# Interface swaps in a nanobody against a RelE family toxin

The target is a type II toxin-antitoxin system RelE family toxin from Mycobacteriales.

Target sequence: MGLAPDDPRYKIEYERSALAELKRVEPVSQRKAIADAIRDLRFEPRPDGCTKLSGRSGYRIRIGGYRVIYLIDDQADVVTVTMVGNRGAIYKRRN

Starting nanobody (VHH), numbered sequentially along the chain: QVQLQESGGGLVQAGGSLRLSCAASGNIGSLSSAGWYRQAPGKEREFVAAILSLGNLKYADSVKGRFTISRDNAKNTVYLQMNSLKPEDTAVYYCASLSYGYWGQGTQVTVSS

Computed backbone of the complex, before any changes:
Amino acid sequence: MGLAPDDPRYKIEYERSALAELKRVEPVSQRKAIADAIRDLRFEPRPDGCTKLSGRSGYRIRIGGYRVIYLIDDQADVVTVTMVGNRGAIYKRRN
Amino acid sequence: QVQLQESGGGLVQAGGSLRLSCAASGNIGSLSSAGWYRQAPGKEREFVAAILSLGNLKYADSVKGRFTISRDNAKNTVYLQMNSLKPEDTAVYYCASLSYGYWGQGTQVTVSS
Repeated sequence: MGLAPDDPRYKIEYERSALAELKRVEPVSQRKAIADAIRDLRFEPRPDGCTKLSGRSGYRIRIGGYRVIYLIDDQADVVTVTMVGNRGAIYKRRN
Repeated sequence: QVQLQESGGGLVQAGGSLRLSCAASGNIGSLSSAGWYRQAPGKEREFVAAILSLGNLKYADSVKGRFTISRDNAKNTVYLQMNSLKPEDTAVYYCASLSYGYWGQGTQVTVSS
């Protein structure tokens, strides 16, 4: 944090499948909560509570029963969201 | 159109307290992540405090231990509790939506010695 709200360091990109997963989340309030948490990664890509994945590249954050998996490229200043889903779905699709 | 409205500013003696509020209205459903900034005369706007959508809190070093940011999602409102105020805290305080990059119009806080 520390940057002005109209000048975040990181840009958010989505893999096509992750964007589709986000759009299917119900209810709308849950989908919004997940989207807001993803948007915050522009200011802090490694928030308290994030987990660096073992055995693969990437990070995970939790929003209720949902998980978001993402990659951080600190040289390009890009966060790429690769998966959005509940705990069971993420476990089955992590590959 | 989203509007952010700060309130709660005023004149207070050093050592006193004020509570600022920032309410969002319009097409935004909630203030999920928000910050407070301040600008004293002749100075650049500076960061004061932020609350992120998952509850992470950030504070400028100059206000740590004295100011507390909080949020009431049901009221779509973010608060800044300011205790142990000093003359150096005198400024116009601005609320901002970190999610969408919107700014409020500001509320004046004046701390007299």

All structures and outcomes here are computed predictions, not measurements, and real binding may differ.

## 1. A96N

Binder A96, in CDR3, rests against P5 in a loop of the target. A96N is predicted to make the nanobody bind worse, so the starting design remains the parent.

N96 finds no stable partner, and binder L54 also loses its contact with target I63. A small methyl group probably suits the nonpolar proline ring better than a larger, polar amide does.

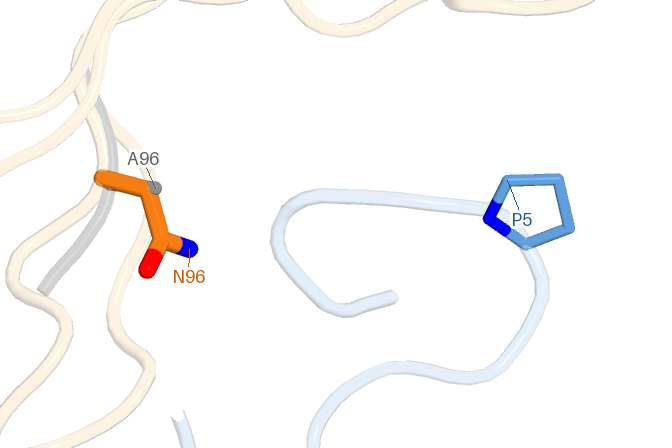
A96N beside target P5, with the old side chain in gray, the new one in orange and the target residue in blue. The close-ups each come from a single predicted structure, whose polar contacts are dashed; the description keeps to bonds found in a majority of the models.

## 2. N56L

Binder N56, in CDR2, only grazes target P47 and D48. In the prediction, N56L seems to hurt binding, and the swap is dropped.

L56 lies against target E44. Placing a hydrocarbon beside a carboxylate may shield that charge from water without offering a hydrogen bond in return.

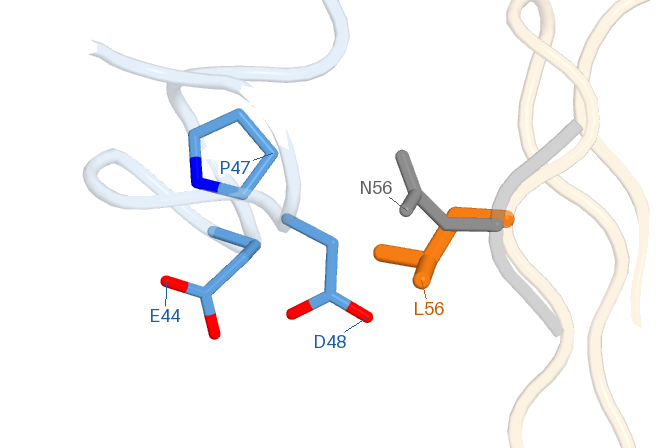
N56L with target E44, P47 and D48.

## 3. S53N

Binder S53, in CDR2, sits against D36 on a target helix and hydrogen-bonds to target D40 through both backbone and side chain. Once S53N is made, the binder is expected to grip far more loosely than the parent, which stays in place.

The mutant has no reliable bound arrangement from which to read contacts. The longer amide may not fit where the short hydroxyl reaches D40.

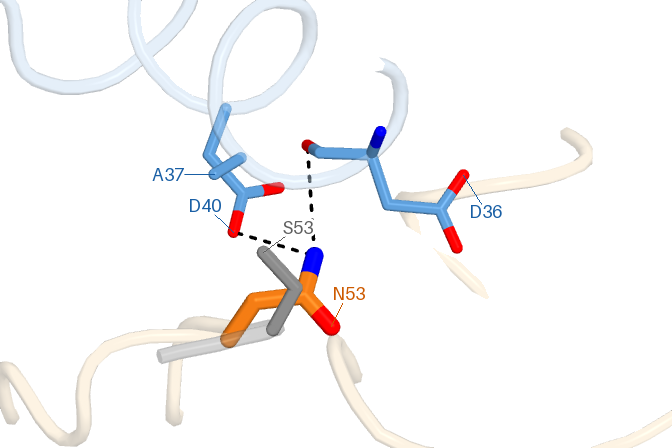
S53N with target D36, A37 and D40.

## 4. G29V

Binder G29, in CDR1, makes no consistent contact with the target. With G29V applied, predicted binding is reduced, so glycine stays.

V29 makes no consistent contact either, leaving the result unexplained by contacts. One possibility is that the loop needs a backbone shape that glycine adopts more easily than a branched residue.

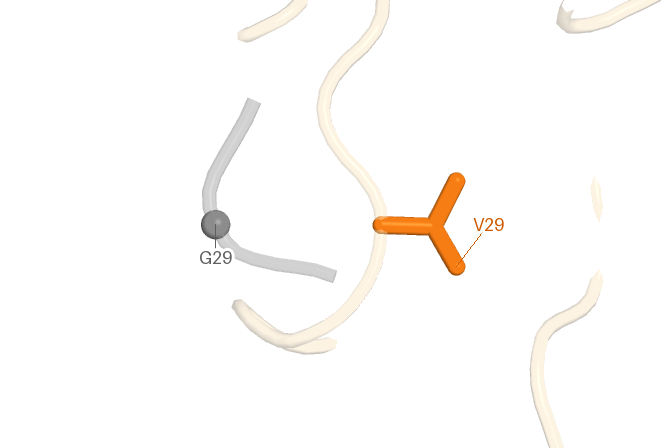
G29V, with the old binder laid onto the new pose and no target residue near enough to draw.

## 5. S99D

Binder S99, in CDR3, forms a backbone hydrogen bond to R42 in a helical part of the target. The S99D swap is predicted to hurt binding severely and is not kept.

The binder can no longer be placed on the target with confidence. Aspartate might seem a natural partner for arginine, but this surface also carries D36 and D40, which could repel the added negative charge.

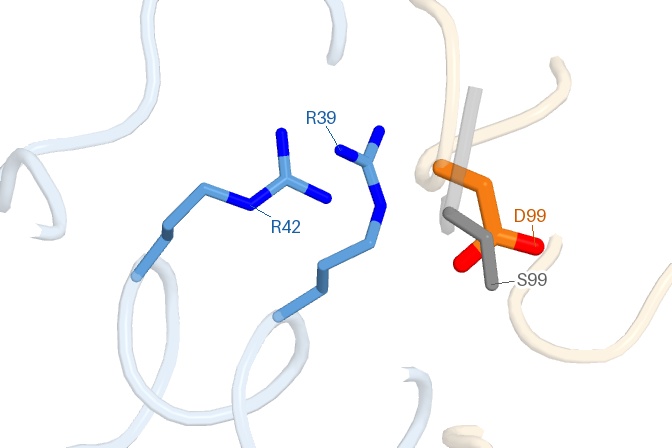
S99D with target R39 and R42.

## 6. K58H

Binder K58, in CDR2, brushes target E44. K58H leaves the nanobody binding about the same in the prediction, and the parent keeps its lysine.

H58 leans against target L3. Trading a marginal contact with an acid for one with a nonpolar side chain may come out roughly even, which suggests some tolerance at this position.

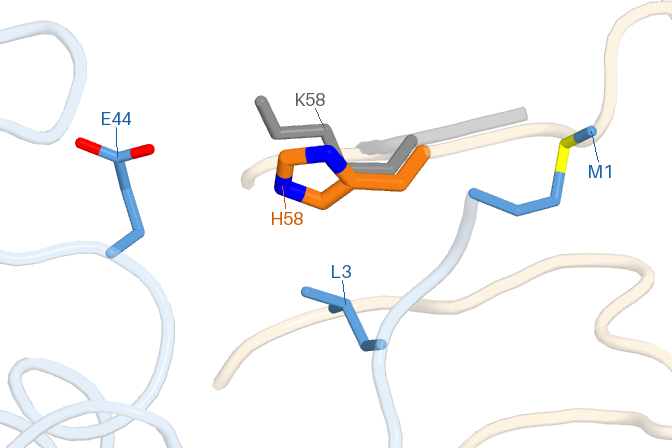
K58H with target M1, L3 and E44.

## 7. L54M

Binder L54, in CDR2, nestles against A37 on the target helix and I63 on a target strand. As modelled, L54M appears to weaken binding, so leucine is retained.

M54 still touches A37 but meets target I61 in place of I63. Both side chains are hydrophobic, so shape is the likelier cause: flexible, unbranched methionine may fill this space less snugly.

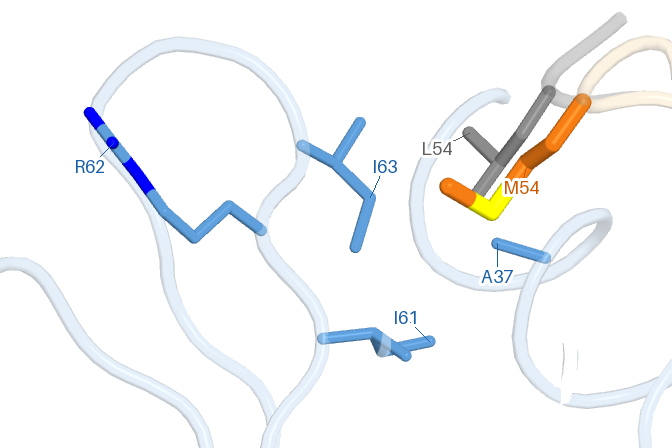
L54M with target A37, I61, R62 and I63.

## 8. L52H

Binder L52, in CDR2, lies against target D40. With L52H in place, the binder is expected to hold the target much more loosely than the parent does, and the mutant is set aside.

No dependable pose emerges, so the cause is uncertain. Histidine is more polar than leucine, and partly burying its ring may leave its nitrogens without suitable hydrogen-bond partners.

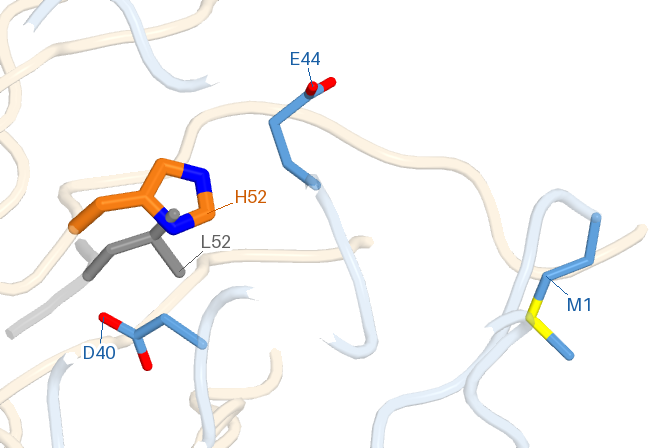
L52H with target M1, D40 and E44.

## 9. Y100K

Binder Y100, in CDR3, makes glancing contact with target K32, D36 and R39. With Y100K applied, binding is predicted to fall, and the parent is unchanged.

K100 settles on no target residue. Although D36 is acidic, K32 and R39 are basic and may discourage another positive charge. The loss of tyrosine's ring and hydroxyl could also matter.

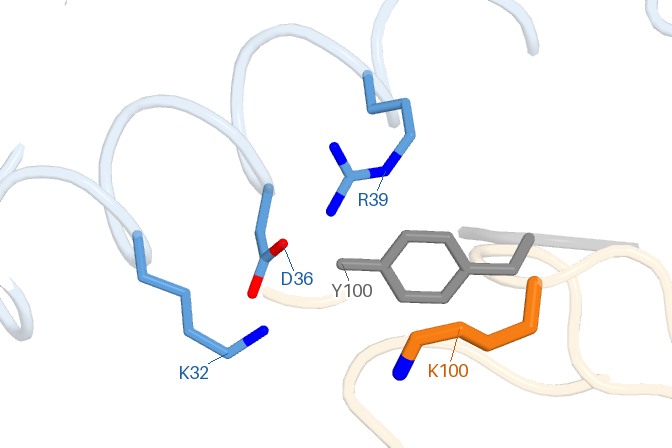
Y100K with target K32, D36 and R39.

## 10. S53E

In the parent, binder S53 touches target D36 and uses its backbone and hydroxyl to hydrogen-bond to target D40. The S53E swap sharply lowers predicted binding, so it is discarded.

The modelled complex is too uncertain to assign new contacts. Glutamate would put a long, negative side chain beside these target acids while removing the hydroxyl donor, so both crowding and repulsion are plausible.

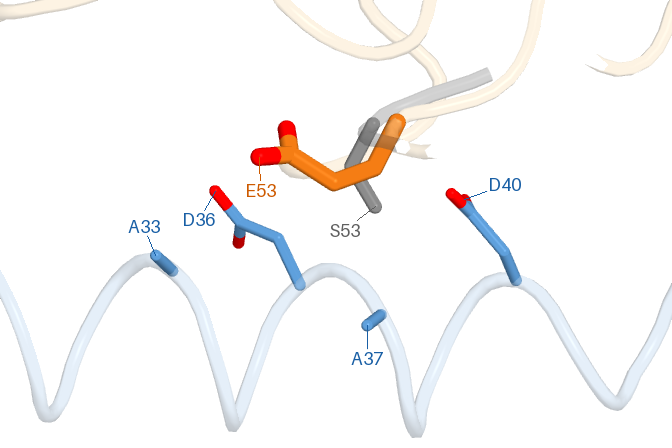
S53E with target A33, D36, A37 and D40.

## 11. A96D

Binder A96 shares target P5 with binder Y37, L98 and W103. A96D is predicted to make the nanobody bind far worse, and alanine stays.

The prediction yields no trustworthy placement. Burying a charge in this largely nonpolar cluster is probably costly, and nearby target D6 may add repulsion. That would fit aspartate faring worse than the similarly sized but neutral asparagine.

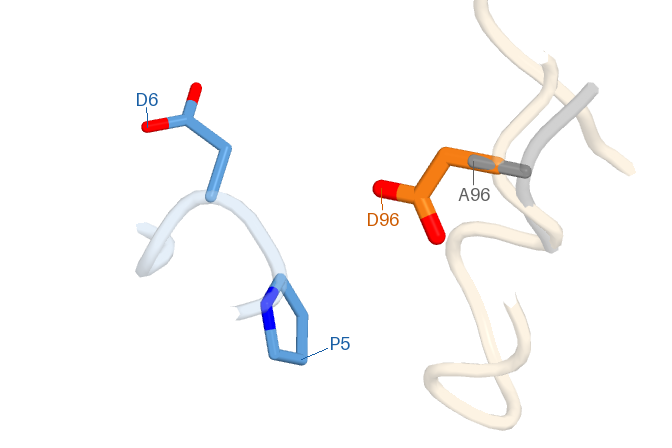
A96D with target P5 and D6.

## 12. L54I

Binder L54 spans target A37 and I63, linking helix and strand. In the computed complex, L54I seems to impair binding, and the swap is not carried forward.

I54 touches target P47 instead, while binder N56 gains a contact with target D48. Isoleucine branches closer to the backbone and may be unable to reach leucine's site. As with methionine, losing I63 accompanies the poorer result.

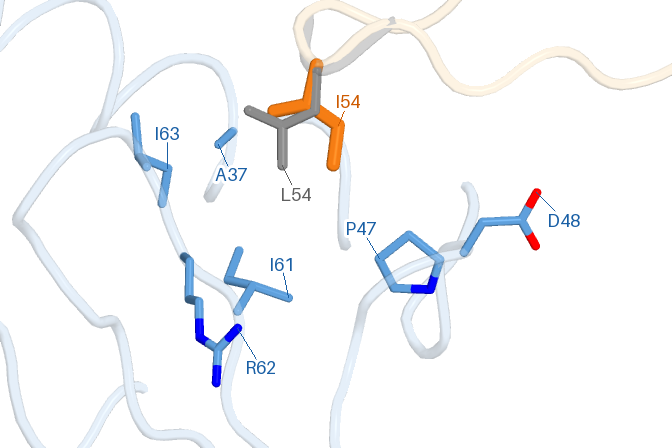
L54I with target A37, P47, D48, I61, R62 and I63.

## 13. Y100W

Binder Y100 skims the target helix at K32, D36 and R39. Once Y100W is made, the binder is expected to grip more loosely than the parent, so tyrosine remains.

W100 keeps only a faint contact with K32, and binder L54 loses target I63. The bulkier ring may shift the binder's seating. Taken with Y100K, this suggests that tyrosine's shape or hydroxyl contributes more than its light contacts imply.

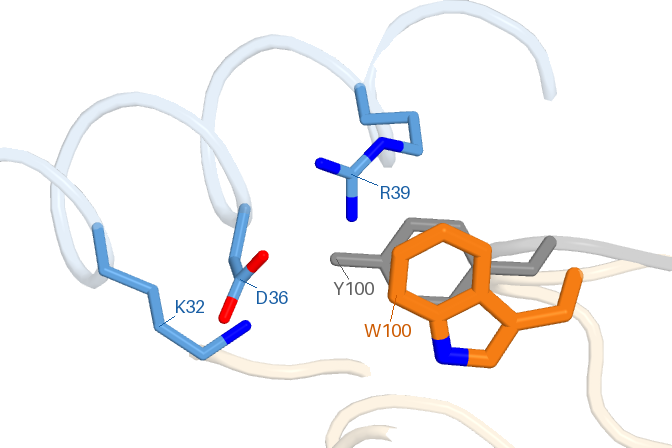
Y100W with target K32, D36 and R39.

## 14. S53T

Binder S53 rests on target D36, with its backbone and side chain hydrogen-bonded to target D40. With S53T applied, predicted binding is enhanced, and this mutant becomes the parent.

T53 preserves those interactions and also touches target A37. Elsewhere, new hydrogen bonds join the backbone of binder S30 to target K32, binder S32 to that same lysine, and binder N56 to the backbone of target D48. Unlike asparagine or glutamate, threonine keeps a hydroxyl at serine's reach, and its extra methyl probably fills space beside A37.

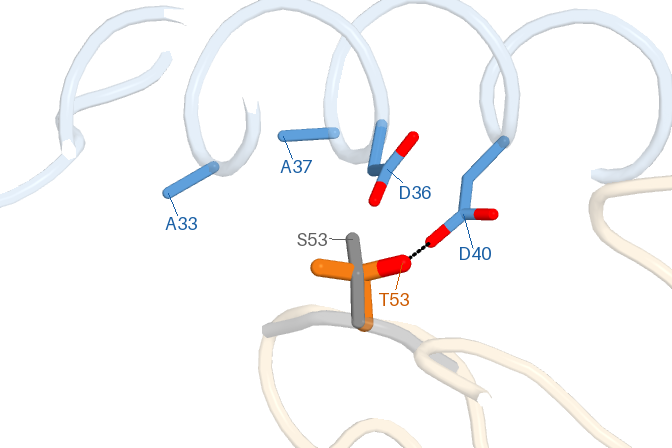
S53T with target A33, D36, A37 and D40.

## 15. S99D

In the parent that now carries T53, binder S99 hydrogen-bonds through its backbone to target R42. The S99D swap is computed to hurt binding greatly, so the parent keeps S53T alone.

Again the bound position cannot be resolved with confidence. The same outcome in both backgrounds points to a local problem, perhaps charge repulsion or a distorted CDR3 backbone, that T53 does not offset.

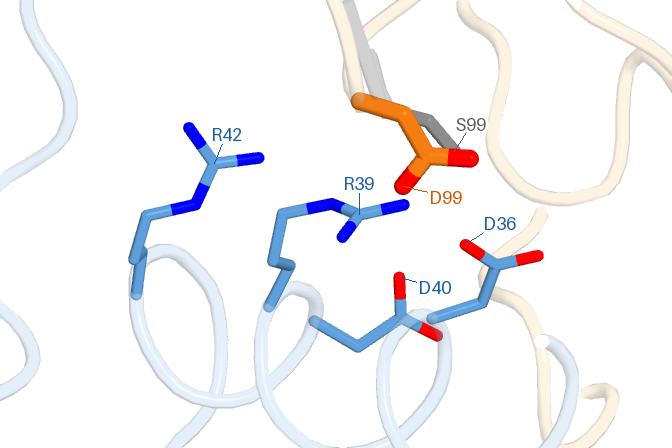
S99D with target D36, R39, D40 and R42.

## 16. L52F

Binder L52, next to T53 in CDR2, presses against target D40. L52F is predicted to make the nanobody bind better, and the swap is kept.

F52 retains D40 and also reaches target F43. Some hydrogen bonds disappear: from the backbone of binder S30 to target K32, from binder N56 to the backbone of target D48, and from binder Y100 to target D36. The new aromatic packing presumably outweighs those losses. Given the histidine result, the benefit seems to require a nonpolar ring.

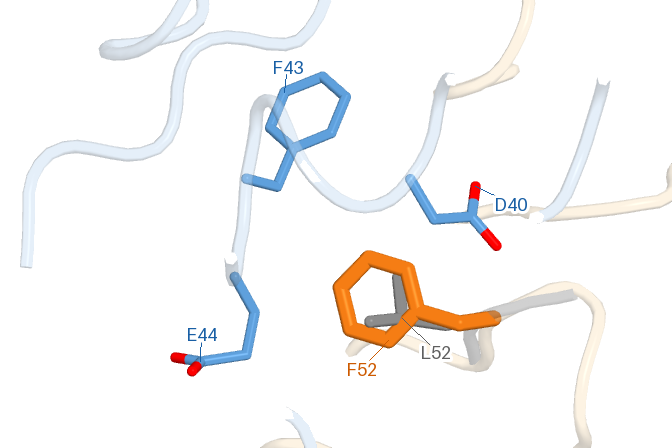
L52F with target D40, F43 and E44.

## The final design and what the target favors

The best design carries S53T and L52F. It is predicted to bind far better than the starting nanobody, with moderate confidence in the modelled interface.

Final sequence: QVQLQESGGGLVQAGGSLRLSCAASGNIGSLSSAGWYRQAPGKEREFVAAIFTLGNLKYADSVKGRFTISRDNAKNTVYLQMNSLKPEDTAVYYCASLSYGYWGQGTQVTVSS

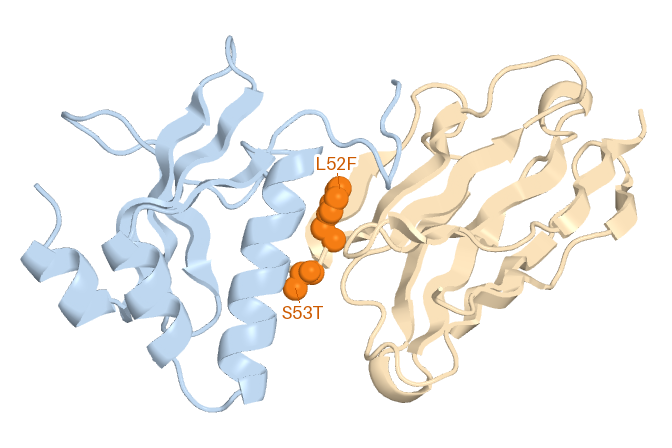
The whole final complex, with the target in pale blue, the binder in pale orange and the side chains changed by L52F and S53T as orange spheres.

The predictions favor a binder that meets the acids on the target helix with short, neutral hydrogen-bond donors. Binder S32 bonds to target D36, while binder S33 and T53 bond to target D40. Threonine is the best residue tried at binder position 53, apparently because it adds packing while keeping the hydroxyl. On either side, the favored residues are nonpolar and specific in shape: phenylalanine at 52 to reach target F43, and leucine at 54 to span target A37 and I63.

Near the target's N terminus, the modelled interface is mostly nonpolar. Binder Y37, A96, L98 and W103 gather around target P5, with small alanine preferred at 96. Framework residues Y37 and F47 of the binder meet target L3, and F47 also meets target M1. Binder L98 touches target F43, and the backbones of L98 and S99 hold target R42. Binder K58 touches target M1 and forms a salt bridge with target E44 in the final model, though histidine does about as well in the starting background.

Above all, the predictions argue against acids at binder positions 53, 96 and 99, asparagine at 53 and histidine at 52. They also disfavor asparagine at 96 and methionine or isoleucine at 54, and they prefer binder G29, N56 and Y100 to the replacements tried, despite sparse contacts there. What they favor are modest additions of nonpolar surface that reach a neighboring target residue while preserving the hydrogen bonds to D40.